Predicted Recognition of a DUF4332 Domain by a Nanobody

The target is a DUF4332 domain-containing protein from Bacteroidota; the sequence below may be one domain of it. The binder is a nanobody, a single antibody domain of 120 residues. No assay stands behind what follows: structures and binding outcomes alike are computed by a structure prediction model. Residue numbers count sequentially along each chain shown.

Target sequence: MTGKTTIQEVLLFPQMKPENVQKKDSAERYTEIGVPTEWVEPLQKLGYDMVDKLKGLNPNKLHQDLCGYNKKNKLGLANPTKEMVEQWCLDPWD

The site combines a helical stretch (E83, M84, E86, Q87), a nearby patch around P59 and N60, and a chain end running from L90 to D94. It is rich in acidic side chains, E83, E86, D91 and D94, interspersed with the nonpolar surfaces of L90, P92 and W93.

Starting binder sequence: QVQLQESGGGLVQPGGSLRLSCAASGSGFSVLAMGWYRQDPGKGRELVALIYLLNLTKYAGSVKGRFTISRDNAKNTVYLEMSSLKPEDTAVYYCNARFRNYDGELERFWGQGTQVTVSS

Folding the sequences together gives this model.
Amino acid sequence: MTGKTTIQEVLLFPQMKPENVQKKDSAERYTEIGVPTEWVEPLQKLGYDMVDKLKGLNPNKLHQDLCGYNKKNKLGLANPTKEMVEQWCLDPWD
Amino acid sequence: QVQLQESGGGLVQPGGSLRLSCAASGSGFSVLAMGWYRQDPGKGRELVALIYLLNLTKYAGSVKGRFTISRDNAKNTVYLEMSSLKPEDTAVYYCNARFRNYDGELERFWGQGTQVTVSS
Repeated sequence: MTGKTTIQEVLLFPQMKPENVQKKDSAERYTEIGVPTEWVEPLQKLGYDMVDKLKGLNPNKLHQDLCGYNKKNKLGLANPTKEMVEQWCLDPWD
Repeated sequence: QVQLQESGGGLVQPGGSLRLSCAASGSGFSVLAMGWYRQDPGKGRELVALIYLLNLTKYAGSVKGRFTISRDNAKNTVYLEMSSLKPEDTAVYYCNARFRNYDGELERFWGQGTQVTVSS
């Protein structure tokens, strides 16, 4: 085996975290705070792949981003209300 | 400015019940969440129960099934029905309200605290 094969074998045995074990919360973690099931995947695609990343965000901006994402991608979802997004951004333990 | 007025604390025997009330008054803006925290001497405050504007509730594990939080939105008042009280529930209970100010920042208001004592 050449040194190139050793490099490829290192790539074939990656640390699990970056490619195959992404840190993203289960859908239940989102629905527990009132996120509709159909909004979980859009939130994660927008970069909020952990519920904790919603905490402390500006809810008006997040609401606008979600409504825009819905329209731009023609998802046909019911937009969340501003009040719903306020709830998602609150941390009860903070 | 929001002001919080707690009431309903006191001395009760183990197994007893109390109802705490917390009324919010002041500027005309909506409170995002209200609830209670409690504090033993020499310890930090812990969340007891919280109710959000849309009535989602959260409870500490130690009180789940014994305490019930509810809200009267017309009165901006939150109630904590406490039952099956134990000596471990003895603490000062602080009402807390969370709201978003005019600058868009989260603010928290605290009540003055009400003593709950569970003892023979």

In the starting model, binder leucines from CDR1 and CDR2 cover the helix, and framework L47 rests on P92 and W93. In CDR3, R100 pairs with E86, while R98 and R108 reach the chain end.

Round 1. The mutations are S30K in CDR1, Y52T in CDR2 and E105N in CDR3. In the starting design S30 and E105 have no steady target contact, while Y52 lies against Q87 and L90. Predicted direction of binding to the target: upward, and this becomes the best design so far. K30 now forms a salt bridge with E83, and T52 hydrogen-bonds to Q87; N105 still touches nothing steadily. A positive charge facing an acidic helix probably helps, though the three mutations are not separated.

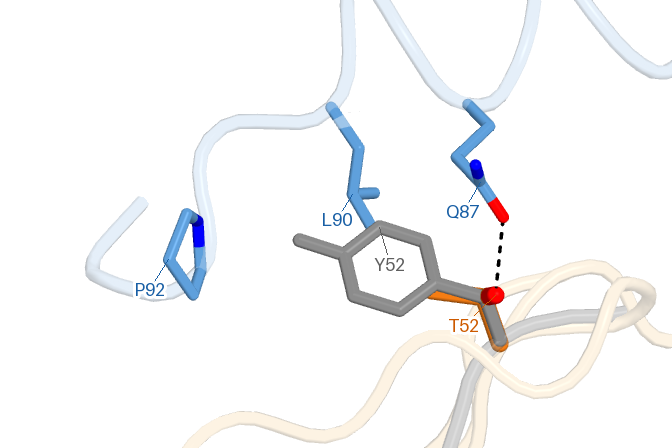
Close-up of Y52T near target residues Q87, L90 and P92 (blue), with the old side chain in gray and the new one in orange. Here and below, any dashes link polar atoms that lie close in one sampled model; the discussion ignores those that don't recur across predictions.

Round 2. The mutations are A33Y in CDR1 and R100K and R108K in CDR3. A33 makes only slight contact with L90, R100 pairs with E86, and R108 engages D94 through both charge and a hydrogen bond to its backbone. In terms of binding the target, the trio presumably makes the binder far inferior to the best design so far, which stands. The model finds no placement it trusts, so no new contacts can be read. Both lysines keep the positive charge, so charge alone does not explain the loss.

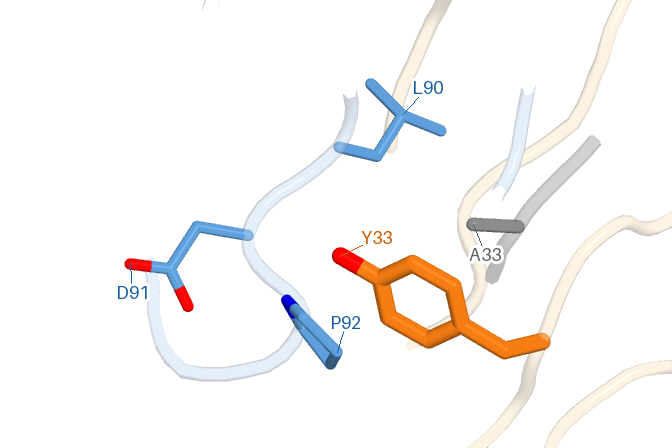
Close-up of A33Y, with target residues L90, D91 and P92.

Round 3. The mutations are F29Y in CDR1 and D103Y and L106M in CDR3. None of the three original residues holds a steady contact with the target in the current model. The likely effect is that binding gets stronger, and the variant becomes the best design so far. M106 now rests on L90, a nonpolar pairing that may contribute. Y29 and Y103 remain without steady contacts, so their share is unknown.

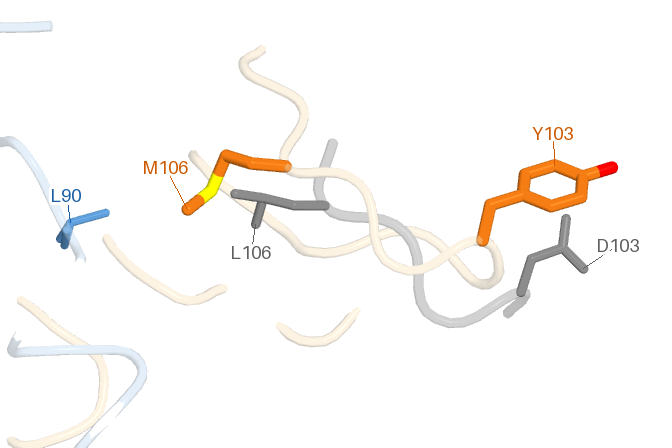
Close-up of L106M and D103Y, with target residue L90.

Round 4. The mutations are A33T in CDR1 and L54F and L56H in CDR2. A33 grazes L90, L54 covers E83, M84 and Q87, and L56 sits against I33 and Q87. Carrying these three, the binder is predicted to bind far worse than the best design so far, which is kept. The model offers no reliable pose for the variant. Histidine is more polar than leucine and may suit the nonpolar contact with I33 poorly, but the round cannot assign blame.

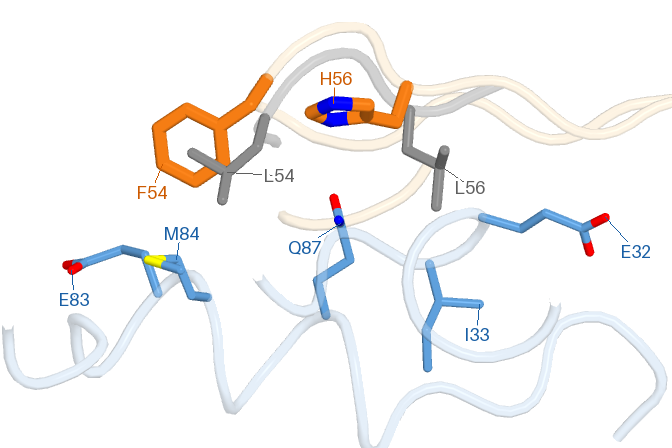
Close-up of L56H and L54F, the variant laid onto the earlier design's pose, with target residues E32, I33, E83, M84 and Q87.

Round 5. The mutations are L32F in CDR1 and L50F in CDR2. L32 lies against E86, and L50 has a light touch on L90 and P92. The predicted binding outcome, with the best design so far as the point of comparison, is a wash, and the earlier design is retained. F32 spreads over E83, E86, Q87 and L90, and F50 settles on L90 and P92. The larger aromatic rings plausibly account for the added contact, yet that contact brings no predicted gain.

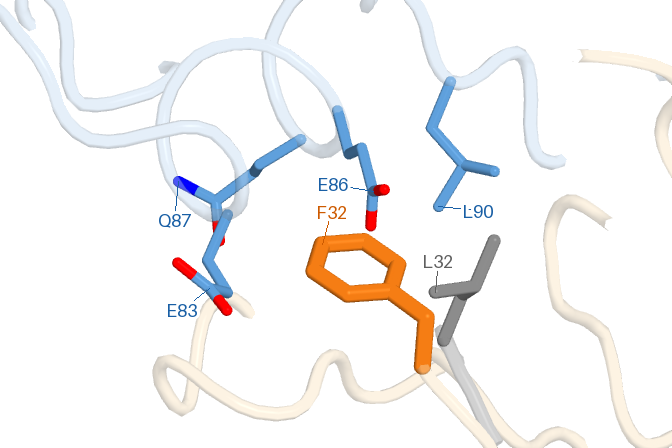
Close-up of L32F, with target residues E83, E86, Q87 and L90.

Round 6. The mutations are A33W in CDR1, L56T in CDR2 and R98L in CDR3. A33 touches L90 lightly, L56 covers I33 and Q87, and R98 lies along L90 while its side chain hydrogen-bonds to the backbone of D91 and P92. Predicted direction of binding: steeply downward, so the best design so far is unchanged. No trustworthy pose emerges. Leucine cannot make the hydrogen bonds of R98, a probable part of the loss, though two other positions changed as well.

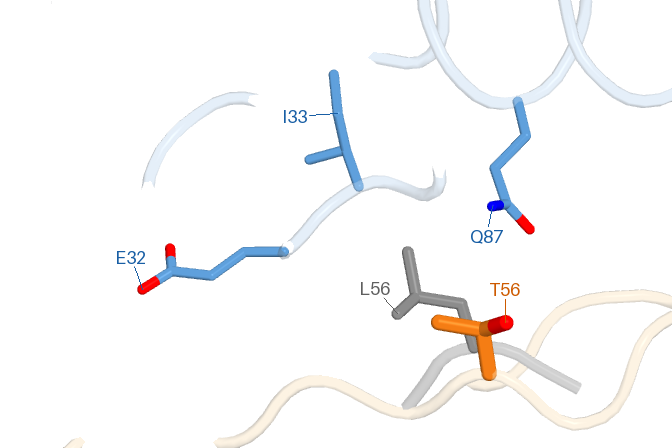
Close-up of L56T, the variant laid onto the earlier design's pose, with target residues E32, I33 and Q87.

Round 7. The mutations are L54F in CDR2 and R98Y and R100D in CDR3. L54 covers E83, M84 and Q87; R98 holds L90 and the backbone of D91 and P92; R100 pairs with E86 and lies against P59. In terms of binding the target, this set presumably makes the binder far inferior to the best design so far, which stays in place. F54 keeps E83 and M84 but not Q87, Y98 keeps only L90, and D100 sits close to E86. Two negative charges side by side should repel, one likely cause among the three changes.

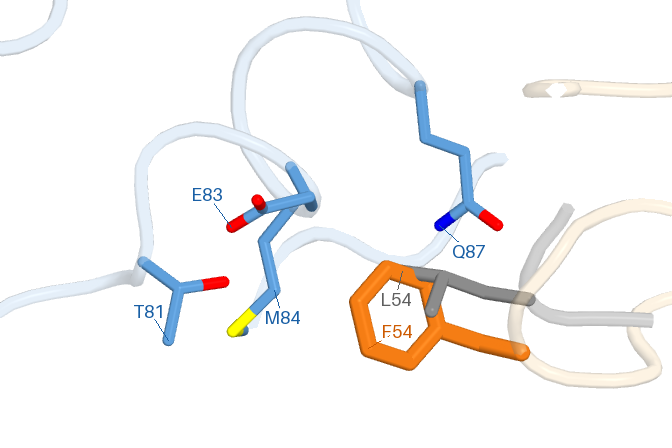
Close-up of L54F, with target residues T81, E83, M84 and Q87.

Round 8. The mutations are T52N in CDR2 and R100N in CDR3. T52 hydrogen-bonds to Q87 and rests on it, while R100 contacts P59 and forms its salt bridge with E86. The likely effect is that binding gets much weaker, and the best design so far is not replaced. The model has no dependable pose to show. Asparagine is uncharged and cannot restore the salt bridge to E86, which may matter here, but T52N is not tested apart from it.

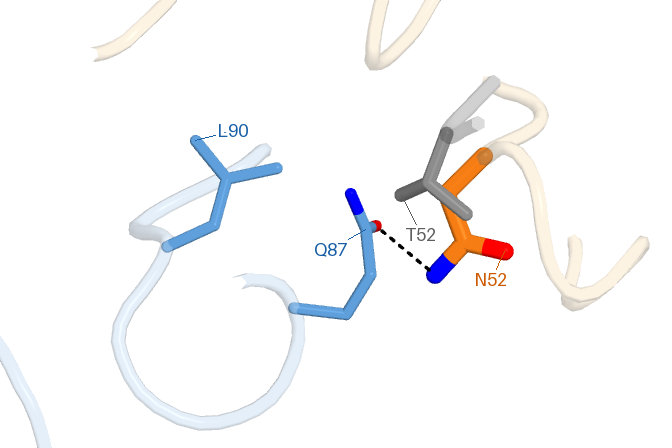
Close-up of T52N, with target residues Q87 and L90.

Round 9. The mutations are L32F in CDR1 and R108H in CDR3. L32 lies against E86; R108 pairs with D94 and hydrogen-bonds to its backbone. Carrying both, the binder is predicted to bind better than the best design so far, and it takes that place. F32 still covers E86, while H108 only brushes D94. Elsewhere, L50 gains L90 and M106 gains D94. The loss of a salt bridge would not suggest an improvement, so the contacts leave this result largely unexplained.

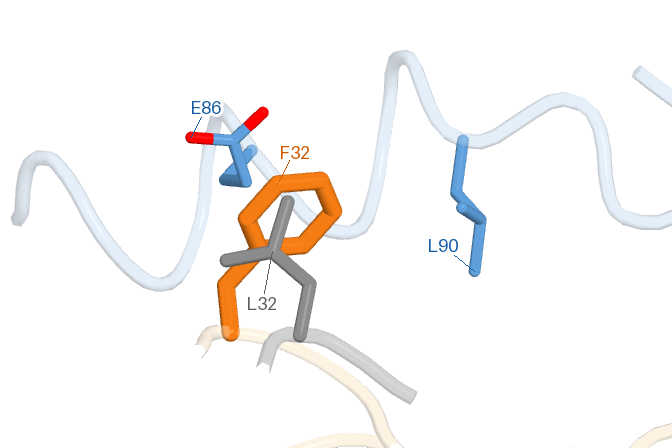
Close-up of L32F, with target residues E86 and L90.

Round 10. The mutation is G104D in CDR3. G104 has no side chain to offer and no steady contact with the target. The predicted binding outcome, set against the best design so far, is a gain, and the variant is carried forward. D104 hydrogen-bonds to N60, while T52 and L54 each give up their packing on Q87. A polar side chain meeting a polar neighbor is the probable reason.

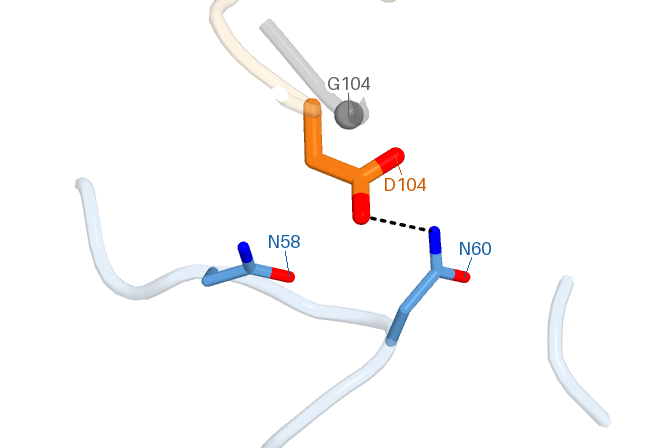
Close-up of G104D, with target residues N58 and N60.

Round 11. The mutation is R98G in CDR3. R98 lies on L90 and P92, and its side chain hydrogen-bonds to the backbone of D91 and P92. Predicted direction of binding: sharply downward, leaving the best design so far as it was. G98 does no more than graze W93, and L47 loses its contact with P92, although L54 regains Q87. Glycine has no side chain with which to replace the arginine's contacts, which probably explains the drop.

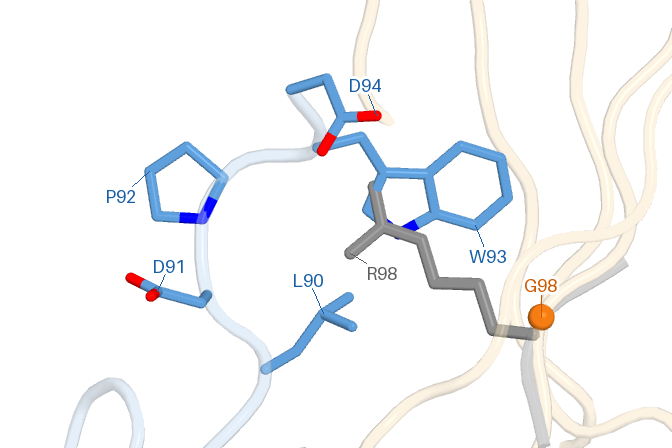
Close-up of R98G, with target residues L90, D91, P92, W93 and D94.

Round 12. The mutations are F32Y in CDR1 and T52V in CDR2. F32 covers E86, and T52 hydrogen-bonds to Q87. In terms of binding the target, the pair presumably makes the binder far inferior to the best design so far, which remains. The model commits to no pose. Valine's side chain cannot hydrogen-bond to Q87, a possible cause, but F32Y is present too.

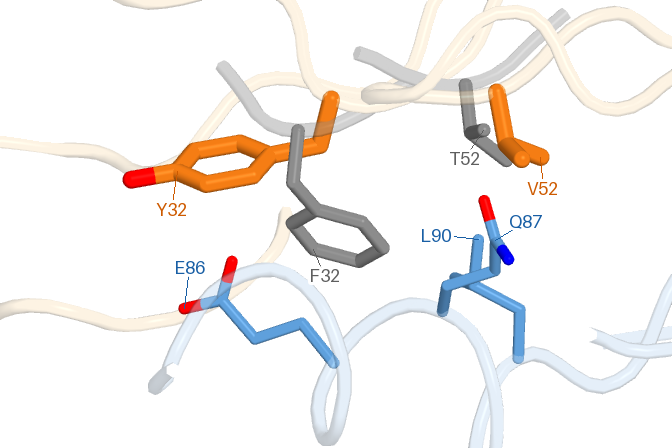
Close-up of T52V and F32Y, with target residues E86, Q87 and L90.

Round 13. The mutations are L50Y in CDR2 and R98K in CDR3. L50 rests on L90 and P92, and R98 touches the same two residues while bonding to the backbone of D91 and P92. The likely effect is that binding gets much weaker, so the best design so far holds. Y50 keeps both of its neighbors, but K98 keeps only L90. Lysine preserves the positive charge, so charge by itself seems not to replace the arginine's hydrogen bonds.

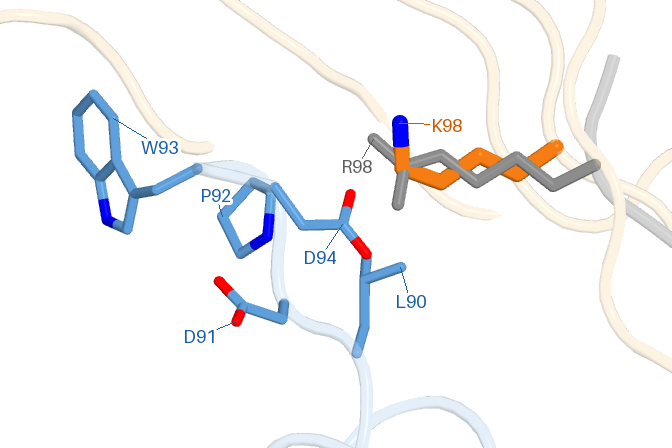
Close-up of R98K, with target residues L90, D91, P92, W93 and D94.

Round 14. The mutations are R100Y, Y103F and M106F, all in CDR3. R100 contacts P59 and pairs with E86, Y103 has no steady contact, and M106 lies against D94. Carrying them, the binder is predicted to bind worse than the best design so far, which is kept. Y100 retains P59 but loses E86; F106 still covers D94, and F103 touches nothing steadily. Uncharged tyrosine cannot form the salt bridge, a likely contributor.

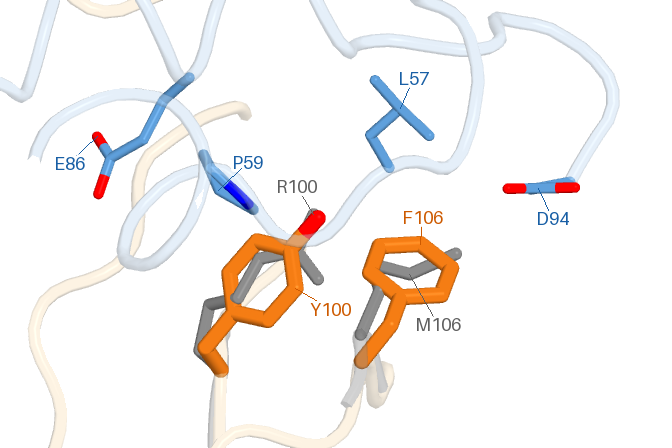
Close-up of R100Y and M106F, with target residues L57, P59, E86 and D94.

Round 15. The mutations are K30S in CDR1 and D104G and H108R in CDR3. K30 pairs with E83, D104 hydrogen-bonds to N60, and H108 brushes D94. The predicted binding outcome, relative to the best design so far, is a heavy loss, and that design stays. S30 has no steady contact and G104 barely reaches N60, while R108 forms a salt bridge with D94. The new charge pair evidently does not make up for the combined changes, perhaps because two polar contacts disappear.

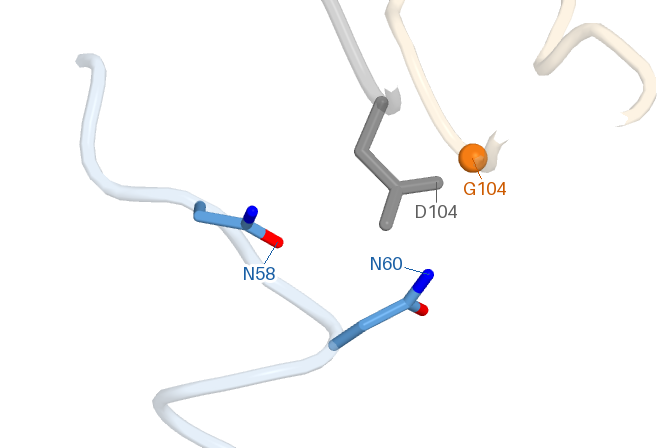
Close-up of D104G, with target residues N58 and N60.

Round 16. The mutation is R98Y in CDR3. R98 rests on L90 and P92 and hydrogen-bonds to the backbone of D91 and P92. Predicted direction of binding: strongly downward, with the best design so far retained. Y98 keeps L90 alone, and R100 loses P59, even as F32, T52 and L54 pick up contacts. An aromatic ring can cover a nonpolar residue, but here it probably fails to replace the lost hydrogen bonds.

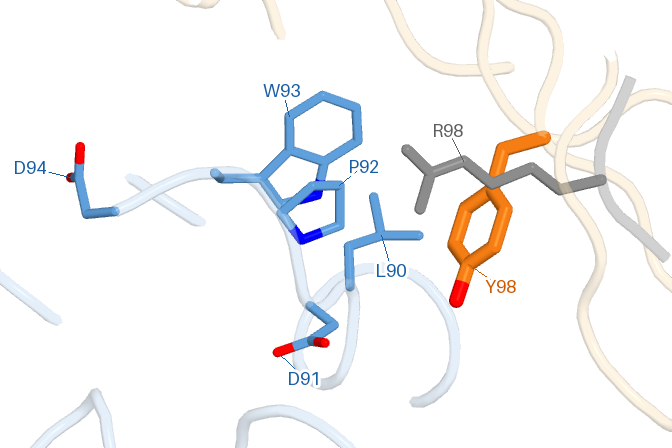
Close-up of R98Y, with target residues L90, D91, P92, W93 and D94.

Round 17. The mutations are L50V and L56N in CDR2 and R100H in CDR3. L50 lies on L90 and P92, L56 on Q87, and R100 on P59 and E86, the latter also through a salt bridge. In terms of binding the target, the three presumably make the binder far inferior to the best design so far. No pose is reliable enough to interpret. Valine is smaller than leucine and asparagine more polar, so weaker nonpolar contact is possible, but the causes cannot be separated.

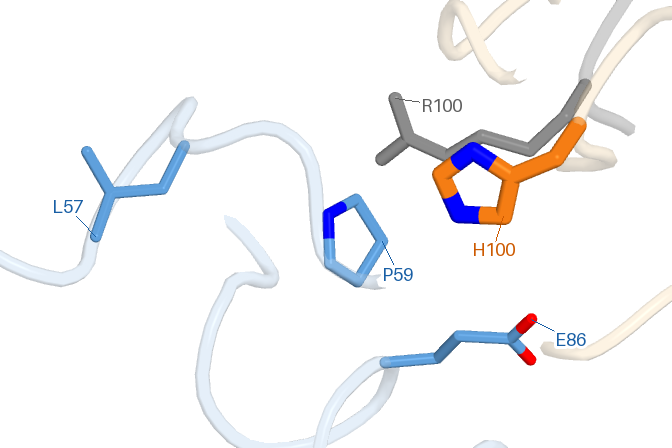
Close-up of R100H, with target residues L57, P59 and E86.

The overall best is the design from round 10, predicted to bind far better than the starting design, with a confidently modelled interface.

Final binder sequence: QVQLQESGGGLVQPGGSLRLSCAASGSGYKVFAMGWYRQDPGKGRELVALITLLNLTKYAGSVKGRFTISRDNAKNTVYLEMSSLKPEDTAVYYCNARFRNYYDNMEHFWGQGTQVTVSS

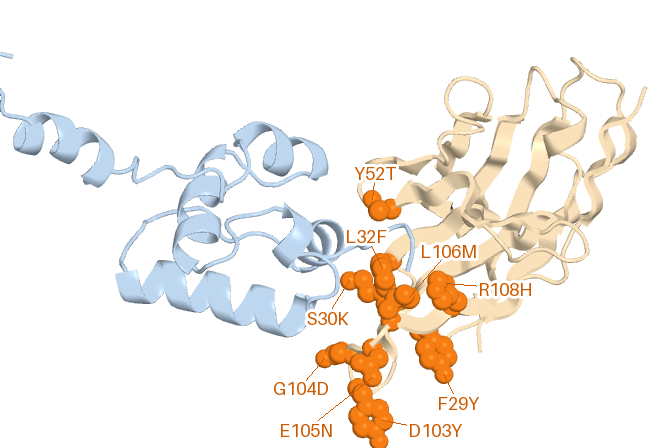
The whole final complex, target in pale blue and binder in pale orange, with side chains that differ from the start as orange spheres.

What this target wants from a binder, as far as the predictions favor anything, is a nonpolar base with a few well-placed polar and charged contacts. The clearest requirement is arginine at 98, against L90 and P92 and the backbone of D91 and P92. Glycine and tyrosine each cause a large predicted loss on their own, and lysine and leucine appear only in losing combinations. Arginine at 100 is also favored, facing P59 and E86: lysine, aspartate, asparagine, tyrosine and histidine all accompany losses, though never alone.

Aspartate at 104, near N60, is supported by a single-mutation gain. Lysine at 30, opposite E83, and threonine at 52, beside Q87, are favored with less certainty, since both arrived together and neither was isolated. Position 108 is unresolved: histidine belongs to the best design despite its slight contact with D94.

For the nonpolar base, the predictions favor leucine at 50, 54 and 56, phenylalanine at 32 and methionine at 106. Phenylalanine at 50 was tolerated alongside L32F, whereas the other replacements at 50, 54 and 56 came only in losing sets. Alanine at 33 is best left alone, since threonine, tyrosine and tryptophan all appear in large losses, again never by themselves. Above all, the predictions advise against giving up R98, and against placing a negative charge beside E86. More contacts or another salt bridge do not guarantee a better design.